# Nanobody substitutions at an interface with ribonuclease HII

The target is *Helicobacter* ribonuclease HII.

Target sequence: MVCGIDEAGRGCLCGSLFVCGVLGEENMLSSLGIKDSKKLSTKQRFVLDATLQELTKEKRLYFYLIEKSAQDIDTFGISVCMKEALESILRHFLDLRLNIEQFLFDGNTTFGIDKKYSNLHTLIKGDEKNLLIAAASIIAKVAKDSQMLQLHKMYPQYDFASNKGYGTAKHKEAINEFGITPFHRKSFRLS

Starting nanobody, numbered sequentially rather than by an antibody scheme: QVQLQESGGGLVQPGGSLTLSCAASGYTYYNIIEGWFRQAPGKENEGVAAILSITGFTTYADSVKGRFTISRDNAKDTVYLRMNSLKPEDTAIYYCASLLFDLDSLDFYDYWGQGTQVTVSS

This is the structural model for those sequences.
């Protein structure tokens, strides 16, 4: 089995960083049309997430999702949060005592993860090249989008349902007019 | 069809506690967010607390932070609002609400309960 790892929300001005690992056999996912998750609509991602959740209930797939809050990011920095999230995912899956061939992370750096994790490898555009990474991307993005919908209901003036916490011109204008929420990343440039 | 049923409202003295429950029933839906809103006499509806089904992430209105706790029992499909240190200004009708993604229609739906009265008075 292989574990694919991807994150969502690293560049957002508001909300949490989500990092997900998905462990399984890539051929279990070949019929789902999950390749290149960036081109999927929000609704398509929710459909695929529901399918992936059913596979985990049937123990045909395993996933683990880590959340780092805006406060965590402000306290420790984004790189440390990424490092800790990656290490937590690796520890979680290694503790299952399954035969794991490798861990594949979507990106170009491991954020200085401990060298004892010798089977973690990066794969640039990994969500386009590996179906387990694509599944991890979907789960992480759905968690992020769901949190933004929740924050939108509480703080509708920022339009989080549309901007997904990213620093669009309208989001920055809302920050100038209304200030920030407790869920904004104070350590990021917000203007 | 989805139905949300609140319970646990009532009359309580200032400083007292109540726990509201919201039981969900109906067709299989993909639950995203569950939460509580309240409407006091002569005021607009306001969000009180919400919990994200996937992660357990919670939000609270500033007026209730530290006093109210939202939680979910996944086995019972029930959401709870534990309300401590109640104040007269907490008097309102409390509504359970849920955001679902319906896999048949491929759309998002908000569902609301009928509400339960909470009255805080001496």
């Amino acid at each position: 089995m292989v574990c694919g790892i991807d994150e969502a929300g690293r560049g957002c001005l508001c909300g949490s960083l989500f990092v997900c690992g998905v462990l399984g056999e890539e051929n279990m996912l070949s019929s789902l049309g999950i390749k290149d998750s960036k081109k999927l609509s929000t609704k398509q991602r929710f459909v695929l997430d529901a399918t992936l959740q059913e596979l985990t209930k049937e123990k045909r797939l395993y996933f683990y999702l880590i959340e780092k809050s805006a406060q965590d990011i402000d306290t420790f920095g984004i790189s440390v949060c990424m490092k800790e999230a990656l290490e937590s995912i690796l520890r979680h899956f290694l503790d299952l005592r399954l035969n794991i061939e490798q861990f594949l992370f979507d990106g170009n750096t491991t954020f200085g993860i401990d060298k004892k994790y010798s089977n973690l490898h990066t794969l640039i555009k990994g969500d386009e090249k590996n179906l387990l990474i694509a599944a991890a991307s979907i789960i992480a993005k759905v968690a992020k989008d769901s949190q933004m919908l929740q924050l939108h209901k509480m703080y509708p003036q920022y339009d989080f349902a549309s901007n997904k916490g990213y620093g669009t011109a309208k989001h920055k204008e809302a920050i100038n007019e209304f200030g920030i929420t407790p869920f904004h990343r104070k350590s990021f440039r917000l203007s | 069809q989805v139905q949300l049923q609140e319970s646990g409202g009532g009359l309580v003295q200032p400083g007292g506690s109540l726990t509201l429950s919201c039981a969900a029933s109906g067709y299989t839906y993909y639950n995203i967010i569950e939460g509580w809103f309240r409407q006091a006499p002569g005021k607009e509806n306001e969000g009180v607390a919400a919990i994200l089904s996937i992660t357990g992430f919670t939000t609270y209105a500033d007026s209730v932070k530290g006093r109210f706790t939202i939680s979910r029992d996944n086995a019972k499909d029930t959401v709870y609002l534990r309300m401590n240190s109640l104040k007269p200004e907490d008097t309102a009708i409390y509504y359970c609400a849920s955001l679902l993604f319906d896999l048949d229609s491929l759309d998002f739906y908000d569902y609301w309960g009928q509400g339960t009265q909470v009255t805080v008075s001496s």

All structures described here, and every gain, loss or lack of change, are computed rather than measured.

## 1. I33V+L52P+F101I

In the starting binder, Ile33 (CDR1) lies against target Leu149 and Gln150, Leu52 (CDR2) against Ser146 and Gln147, and Phe101 (CDR3) against Lys43, Phe46 and Val47. Replacing all three is predicted to be strongly deleterious. No reliable binding mode emerges, so the loss cannot be traced to any one substitution. The starting design remains the parent.

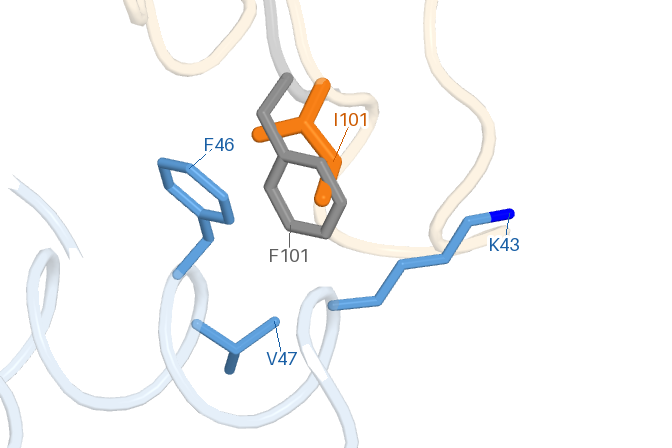
F101I near target Lys43, Phe46 and Val47, with the old side chain gray, the new one orange and target residues blue. These views use one predicted model apiece and draw its polar contacts as dashes; the description keeps to bonds found in a majority of the models.

## 2. I33S+L103P+L106V

Binder Ile33 contacts target Leu149 and Gln150. In CDR3, Leu103 rests on target Val47 and Ala50, while Leu106 only grazes Lys43 and Val47.

The design comes out ahead in the prediction and becomes the parent. Ser33 hydrogen-bonds to Gln150, Pro103 retains Ala50, and Val106 fits against Lys43 and Val47. Binder Tyr30 trades its hydrogen bond to target Asp49 for one to Glu54, and framework Phe37 reaches target Lys153. A hydroxyl beside the glutamine amide and a closer nonpolar fit may both help, although the contributions are not separable.

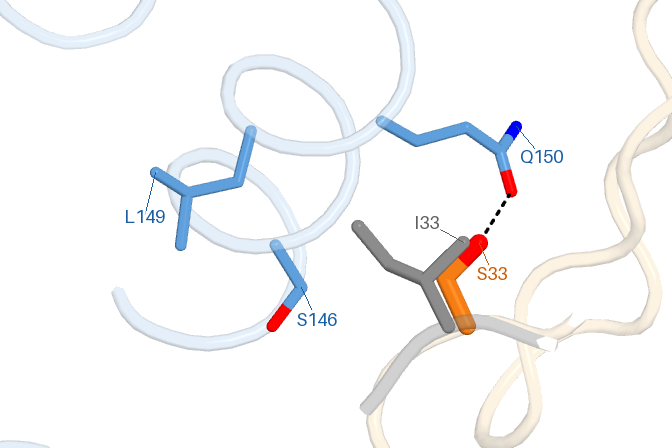
I33S with target Ser146, Leu149 and Gln150.

## 3. L52S

Binder Leu52 touches Ser146 and Gln147 on a target helix and makes a backbone hydrogen bond to Gln150. Serine here is predicted to be neutral, and the parent is kept. Ser52 gives up the packing but preserves the hydrogen bond, and binder Phe57 gains another backbone bond to Gln150. On this polar surface, those bonds may matter more than the leucine's bulk.

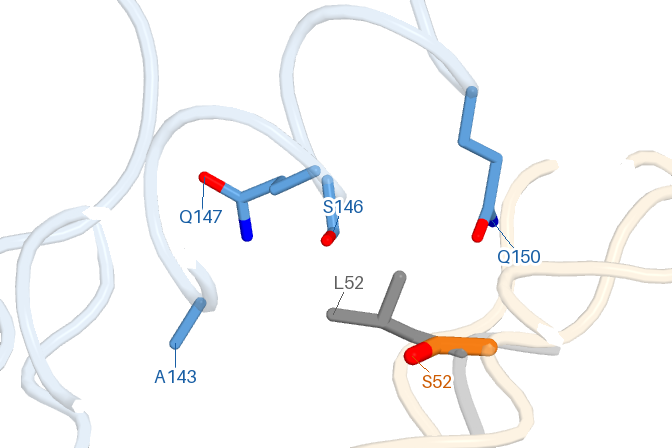
L52S with target Ala143, Ser146, Gln147 and Gln150.

## 4. L52F+F101M+D110T

Alongside Leu52 at the target's Ser146–Gln150 stretch, this design alters binder Phe101, which covers Phe46 and Val47, and Asp110 (CDR3), which forms a salt bridge with Lys153. It falls far behind the parent in the prediction, with no dependable placement on the target. Added bulk at 52, loss of the ring at 101 and loss of the charge at 110 are all possible causes.

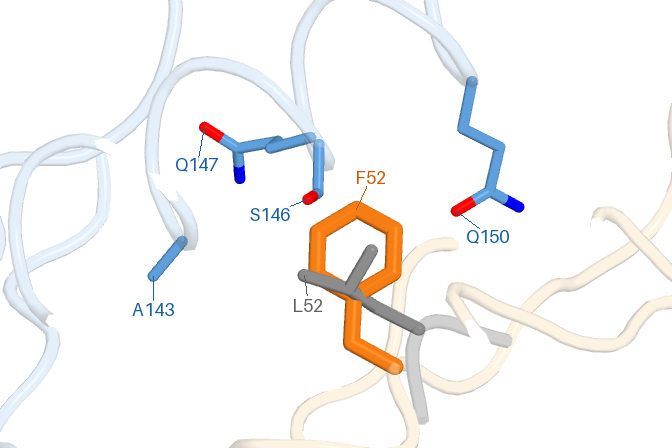
L52F with target Ala143, Ser146, Gln147 and Gln150.

## 5. L52I

Binder Leu52, in contact with target Ser146, Gln147 and Gln150, is exchanged for its isomer. The substitution is predicted to be deleterious and is not kept. Ile52 touches all three residues, but the backbone hydrogen bond to Gln150 disappears, as does binder Tyr30's bond to target Glu54. Since serine preserves the Gln150 bond, branching next to the backbone may be the difficulty.

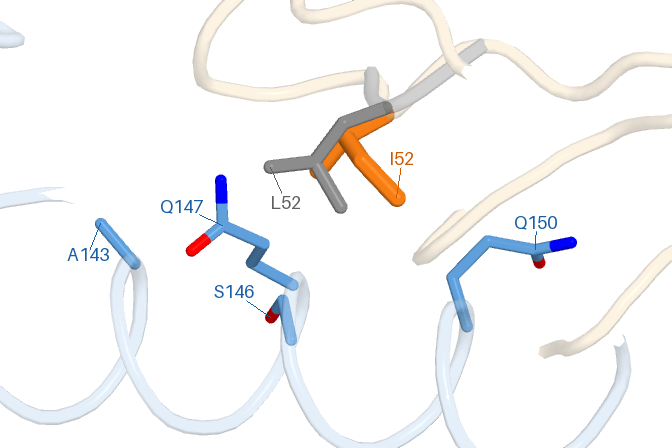
L52I with target Ala143, Ser146, Gln147 and Gln150.

## 6. F101W+V106I

Both CDR3 residues face one target helix, Phe101 at Phe46 and Val47, and Val106 at Lys43 and Val47. Enlarging them together puts the design well behind the parent in the prediction. Trp101 contacts Lys43 and Phe46, and Ile106 only Lys43, so neither reaches Val47. Binder Tyr30 also leaves Glu54. The larger pair probably fits this nonpolar patch poorly.

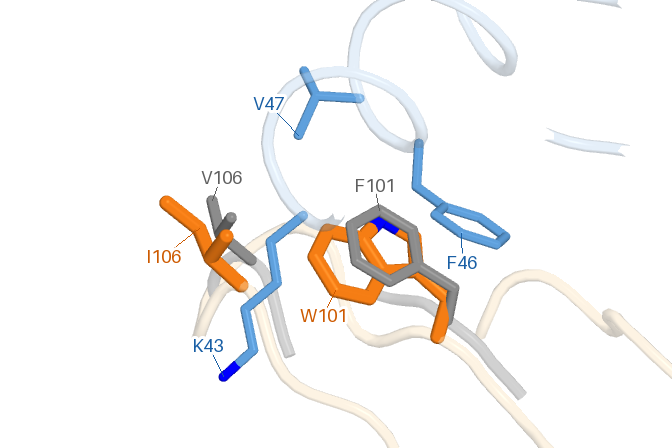
F101W+V106I with target Lys43, Phe46 and Val47.

## 7. S33D+L52S+D107E

Binder Ser33 and Leu52 both hydrogen-bond to target Gln150, and Asp107 (CDR3) pairs with Lys43. The combination is predicted to be strongly deleterious. The binder shifts: Asp33 turns to a salt bridge with Lys153, Ser52 hardly meets the target, and Glu107 still pairs with Lys43. The new ion pair apparently does not compensate for the lost Gln150 bonds. As L52S alone is neutral, the acidic substitutions or their combination with it are the likelier cause.

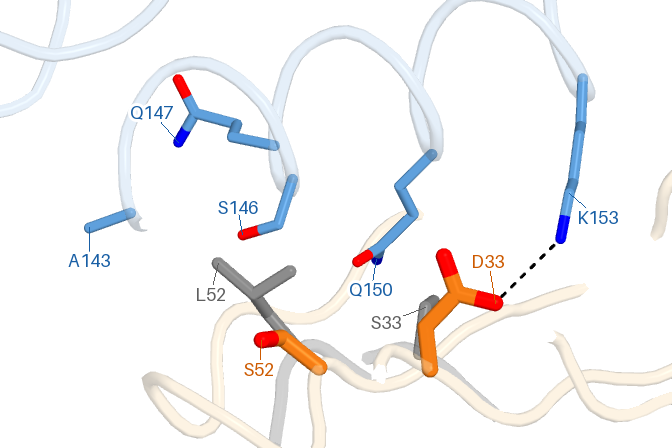
L52S and S33D with target Ser146, Gln147, Gln150 and Lys153.

## 8. F108Y

Phe108 in the binder's CDR3 sits among target Lys43, Phe46 and Leu149. With a hydroxyl added, the design comes out behind in the prediction. Tyr108 keeps Lys43 and Leu149 but loses Phe46, and binder Tyr30 moves from target Glu54 back to Asp49. This largely hydrophobic site seems to offer the hydroxyl little in return for the lost aromatic contact.

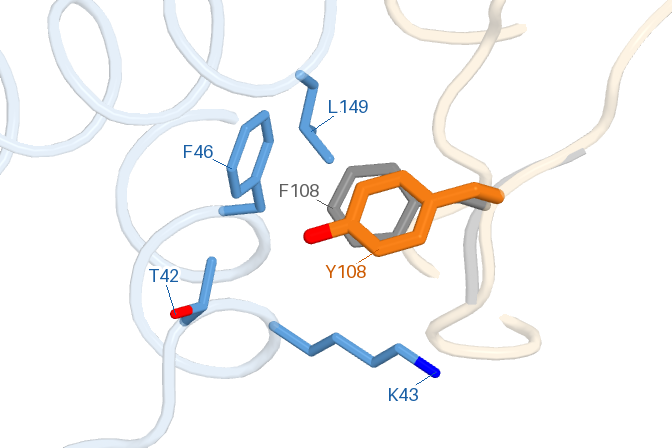
F108Y with target Thr42, Lys43, Phe46 and Leu149.

## 9. L52H+I54V+F57H

All three substitutions lie in CDR2. Binder Leu52 contacts target Ser146, Gln147 and Gln150; Ile54 contacts Leu65 and Ala143; and Phe57 spans Glu67, Gln147, Leu151 and Phe183. The predicted effect is strongly deleterious, and the model finds no credible complex. Making the loop less hydrophobic at three sites may remove too much packing.

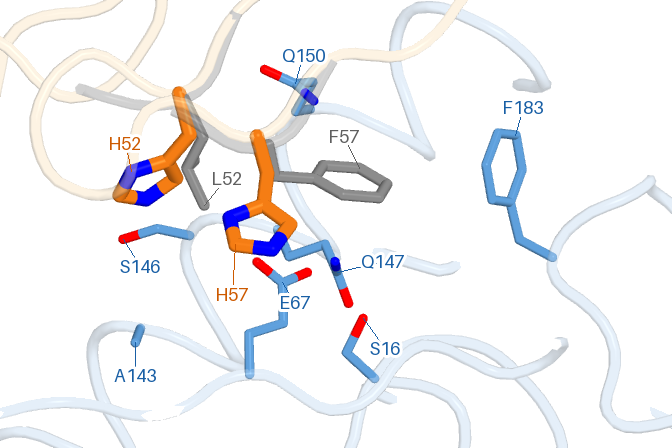
F57H and L52H, overlaid on the parent's pose, with target Glu67, Ser146, Gln147, Gln150 and Phe183.

## 10. I32M+I54F

Binder Ile32 (CDR1) bridges target Phe46 and Ser146, and Ile54 touches Leu65 and Ala143. This pair trails the parent in the prediction. Phe54 extends to Phe63 and Ile139, but Met32 retains only Phe46, and binder Thr55 loses target Leu65. The wider reach of the ring may come at the expense of neighboring contacts, though neither substitution is tested alone.

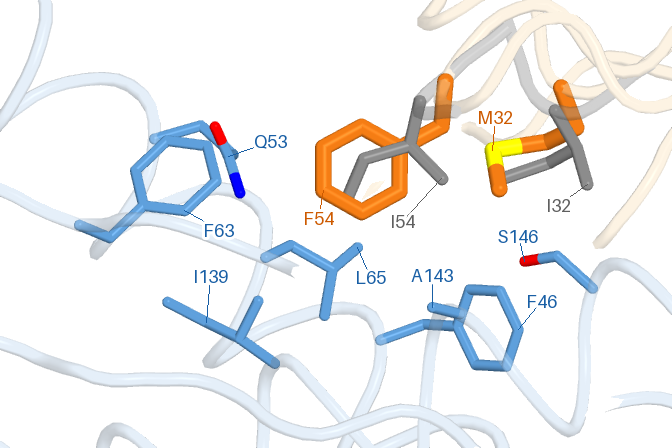
I54F and I32M with target Phe46, Phe63, Leu65, Ile139, Ala143 and Ser146.

## 11. F101L+V106D

In the parent, Phe101 and Val106 share target Val47 and also touch Phe46 and Lys43, respectively. The prediction places this design far behind. Leu101 contacts Lys43 and Phe46, while Asp106 only brushes Lys43 and forms no salt bridge. The existing bridge from binder Asp107 to Lys43 is lost too. Position 106 appears better suited to nonpolar packing than to charge pairing, although F101L may share responsibility.

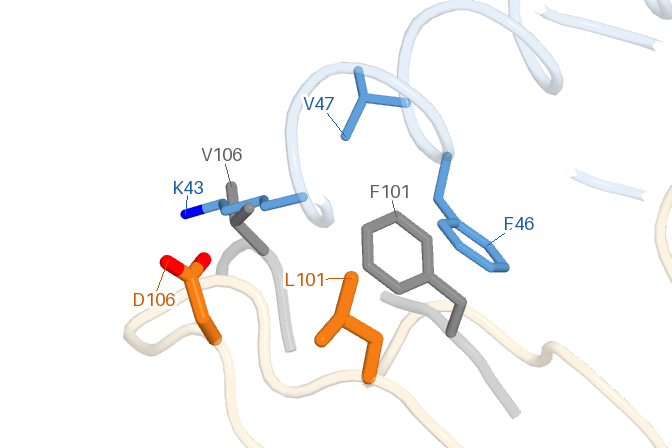
F101L+V106D with target Lys43, Phe46 and Val47.

## 12. L52V+F101L+D107K

Binder Leu52 lies along target Ser146, Gln147 and Gln150, Phe101 covers Phe46 and Val47, and Asp107 pairs with Lys43. Together the substitutions are predicted to be highly deleterious, leaving the binder without a well-defined position. Lys107 would plausibly repel Lys43, and valine is branched like isoleucine, but there are no reliable contacts to confirm either explanation.

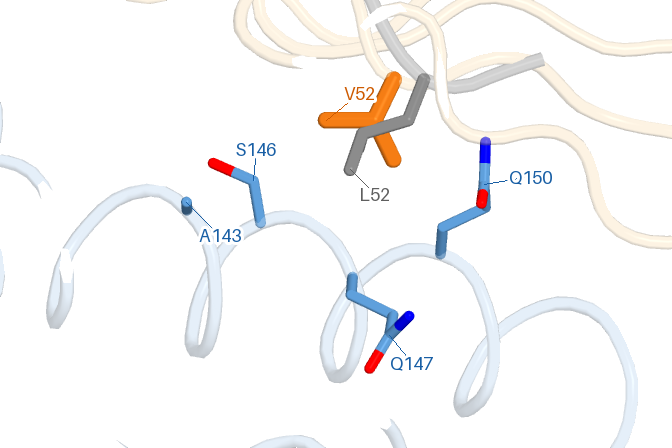
L52V with target Ala143, Ser146, Gln147 and Gln150.

## 13. L100R+D104E

Neither Leu100 nor Asp104, both in the binder's CDR3, makes a persistent contact with the target. The pair is predicted to be beneficial and is carried forward as the new parent. Arg100 and Glu104 also lack stable contacts. Elsewhere, binder Ala50 gains target Met154 and Tyr30 packs less against Glu54. These small changes do not explain the gain, which may arise within the loop.

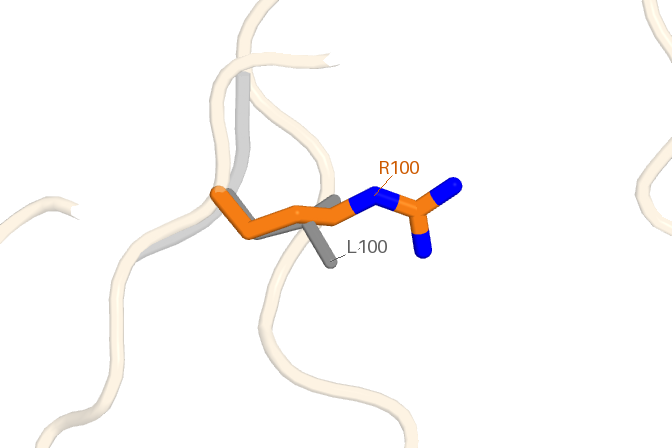
L100R, with no target residue close enough to be drawn.

## 14. P103L+E104D+V106I

Binder Pro103 touches target Val47 and Ala50 in the current parent, Glu104 has no regular partner, and Val106 touches Lys43 and Val47. Restoring the starting residues at 103 and 104 while enlarging 106 is predicted to be deleterious. Leu103 makes the same contacts as proline, but Ile106 loses Lys43, and binder Ser33 loses its hydrogen bond to Gln150. A change in CDR3 shape may be felt across the interface.

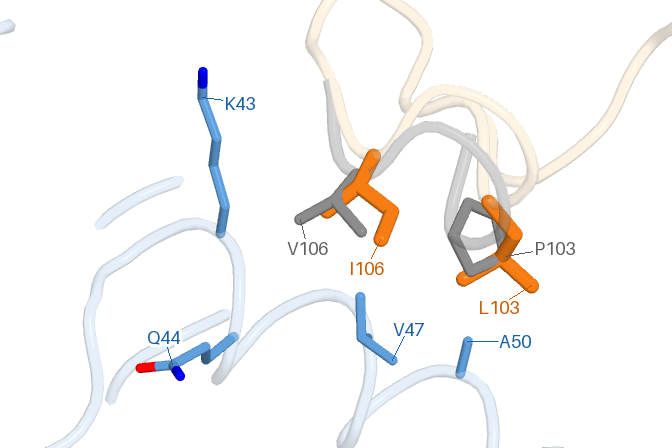
P103L and V106I with target Lys43, Gln44, Val47 and Ala50.

## 15. E34M

Binder Glu34, in CDR1, has no lasting contact with the target. Methionine comes out ahead in the prediction, and this design becomes the parent. Met34 makes no steady contact either. Binder Leu99 gains target Lys153, while Ala50 loses Met154 and Phe101 loses Lys43, so the contacts give no clear explanation. This position commonly points into the nanobody core, where methionine would be expected to fit better than a charged side chain.

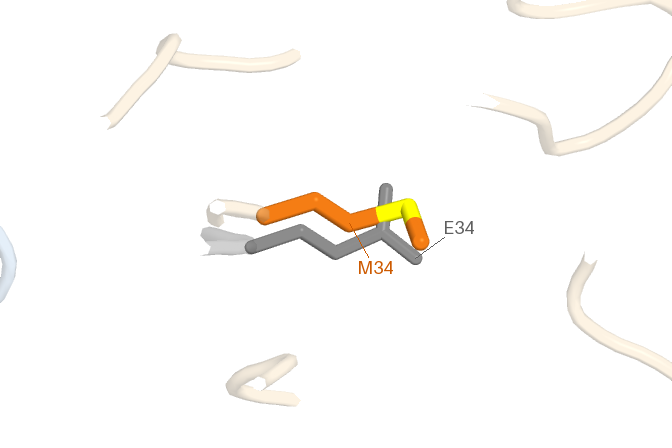
E34M, with no target residue within drawing range.

## 16. S33G+F57D+F108V

Binder Ser33 hydrogen-bonds to target Gln150. Phe57 does so through the backbone while contacting Glu67, Gln147, Leu151 and Phe183, and Phe108 lies against Lys43, Phe46 and Leu149.

A large deleterious effect is predicted. Gly33 scarcely reaches Gln150, Asp57 sits near the like-charged Glu67, and Val108 has no stable contact. Binder Leu52 also loses its bond to Gln150. Repulsion probably compounds the removal of two aromatic rings and a hydroxyl.

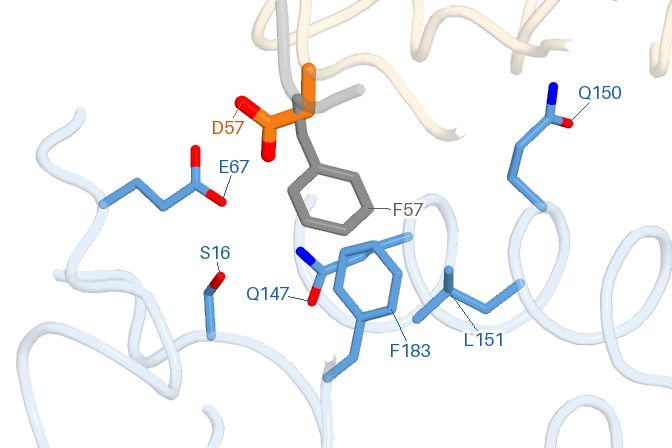
F57D with target Glu67, Gln147, Gln150, Leu151 and Phe183.

## 17. L52P+T55W

Binder Leu52 contacts target Ser146, Gln147 and Gln150. Thr55 (CDR2) rests on the strand residues Phe18, Leu65 and Glu67, and hydrogen-bonds to Glu67. The design comes out far behind in the prediction, and the parent stands. The binder is displaced, with Trp55 against Gln53, Phe63, Leu65, Ile139 and Ala143, and Pro52 almost clear of the target. Tryptophan's broad contact apparently cannot offset the hydrogen bonds lost at Glu67, Gln150 and, through binder Tyr30, Glu54.

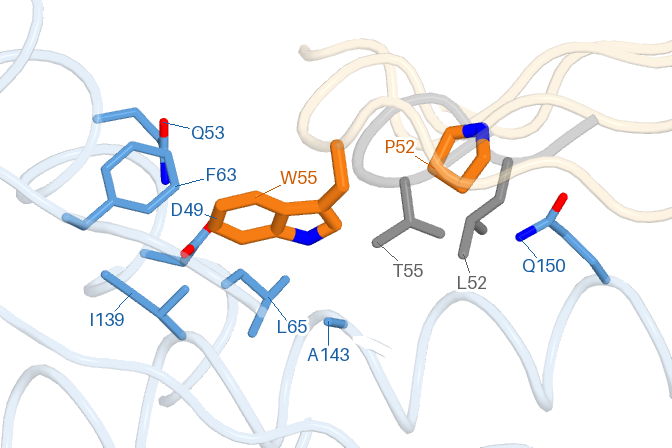
T55W and L52P with target Gln53, Phe63, Leu65, Ile139, Ala143 and Gln150.

## Final design and target preferences

Design 15 is the best overall. It carries I33S+E34M+L100R+L103P+D104E+L106V and comes out far ahead of the start in the prediction, with a confidently modelled interface.

Final sequence: QVQLQESGGGLVQPGGSLTLSCAASGYTYYNISMGWFRQAPGKENEGVAAILSITGFTTYADSVKGRFTISRDNAKDTVYLRMNSLKPEDTAIYYCASLRFDPESVDFYDYWGQGTQVTVSS

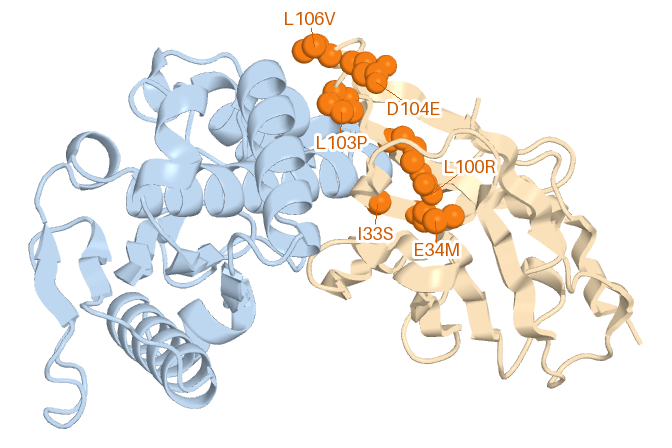
The final complex, with the target pale blue, the binder pale orange and side chains that differ from the start as orange spheres.

The predictions favor hydrogen bonding around target Gln150, supplied by a small hydroxyl side chain at binder position 33 and backbone bonds at 52 and 57. Leucine or serine suits 52, whereas isoleucine is deleterious. Binder Tyr30 and Thr55 add hydrogen bonds to target Glu54 and Glu67.

On the target helix bearing Lys43, Phe46, Val47 and Ala50, the favored designs place phenylalanines at binder 101 and 108, with compact Pro103 and Val106 alongside. Binder Phe57 covers target Leu151 and Phe183, and isoleucines at 32 and 54 supply further packing. Acidic residues at 107 and 110 complement target Lys43 and Lys153. Away from direct contact, Met34 and the Arg100/Glu104 pair are also favored.

The predictions argue against tyrosine at 108 and, less directly because they occur only in combinations, against replacing Phe101 or Phe57, enlarging Val106 or Thr55, putting proline at 52, adding an acid at 33 or 106, and placing like charges beside target Glu67 or Lys43.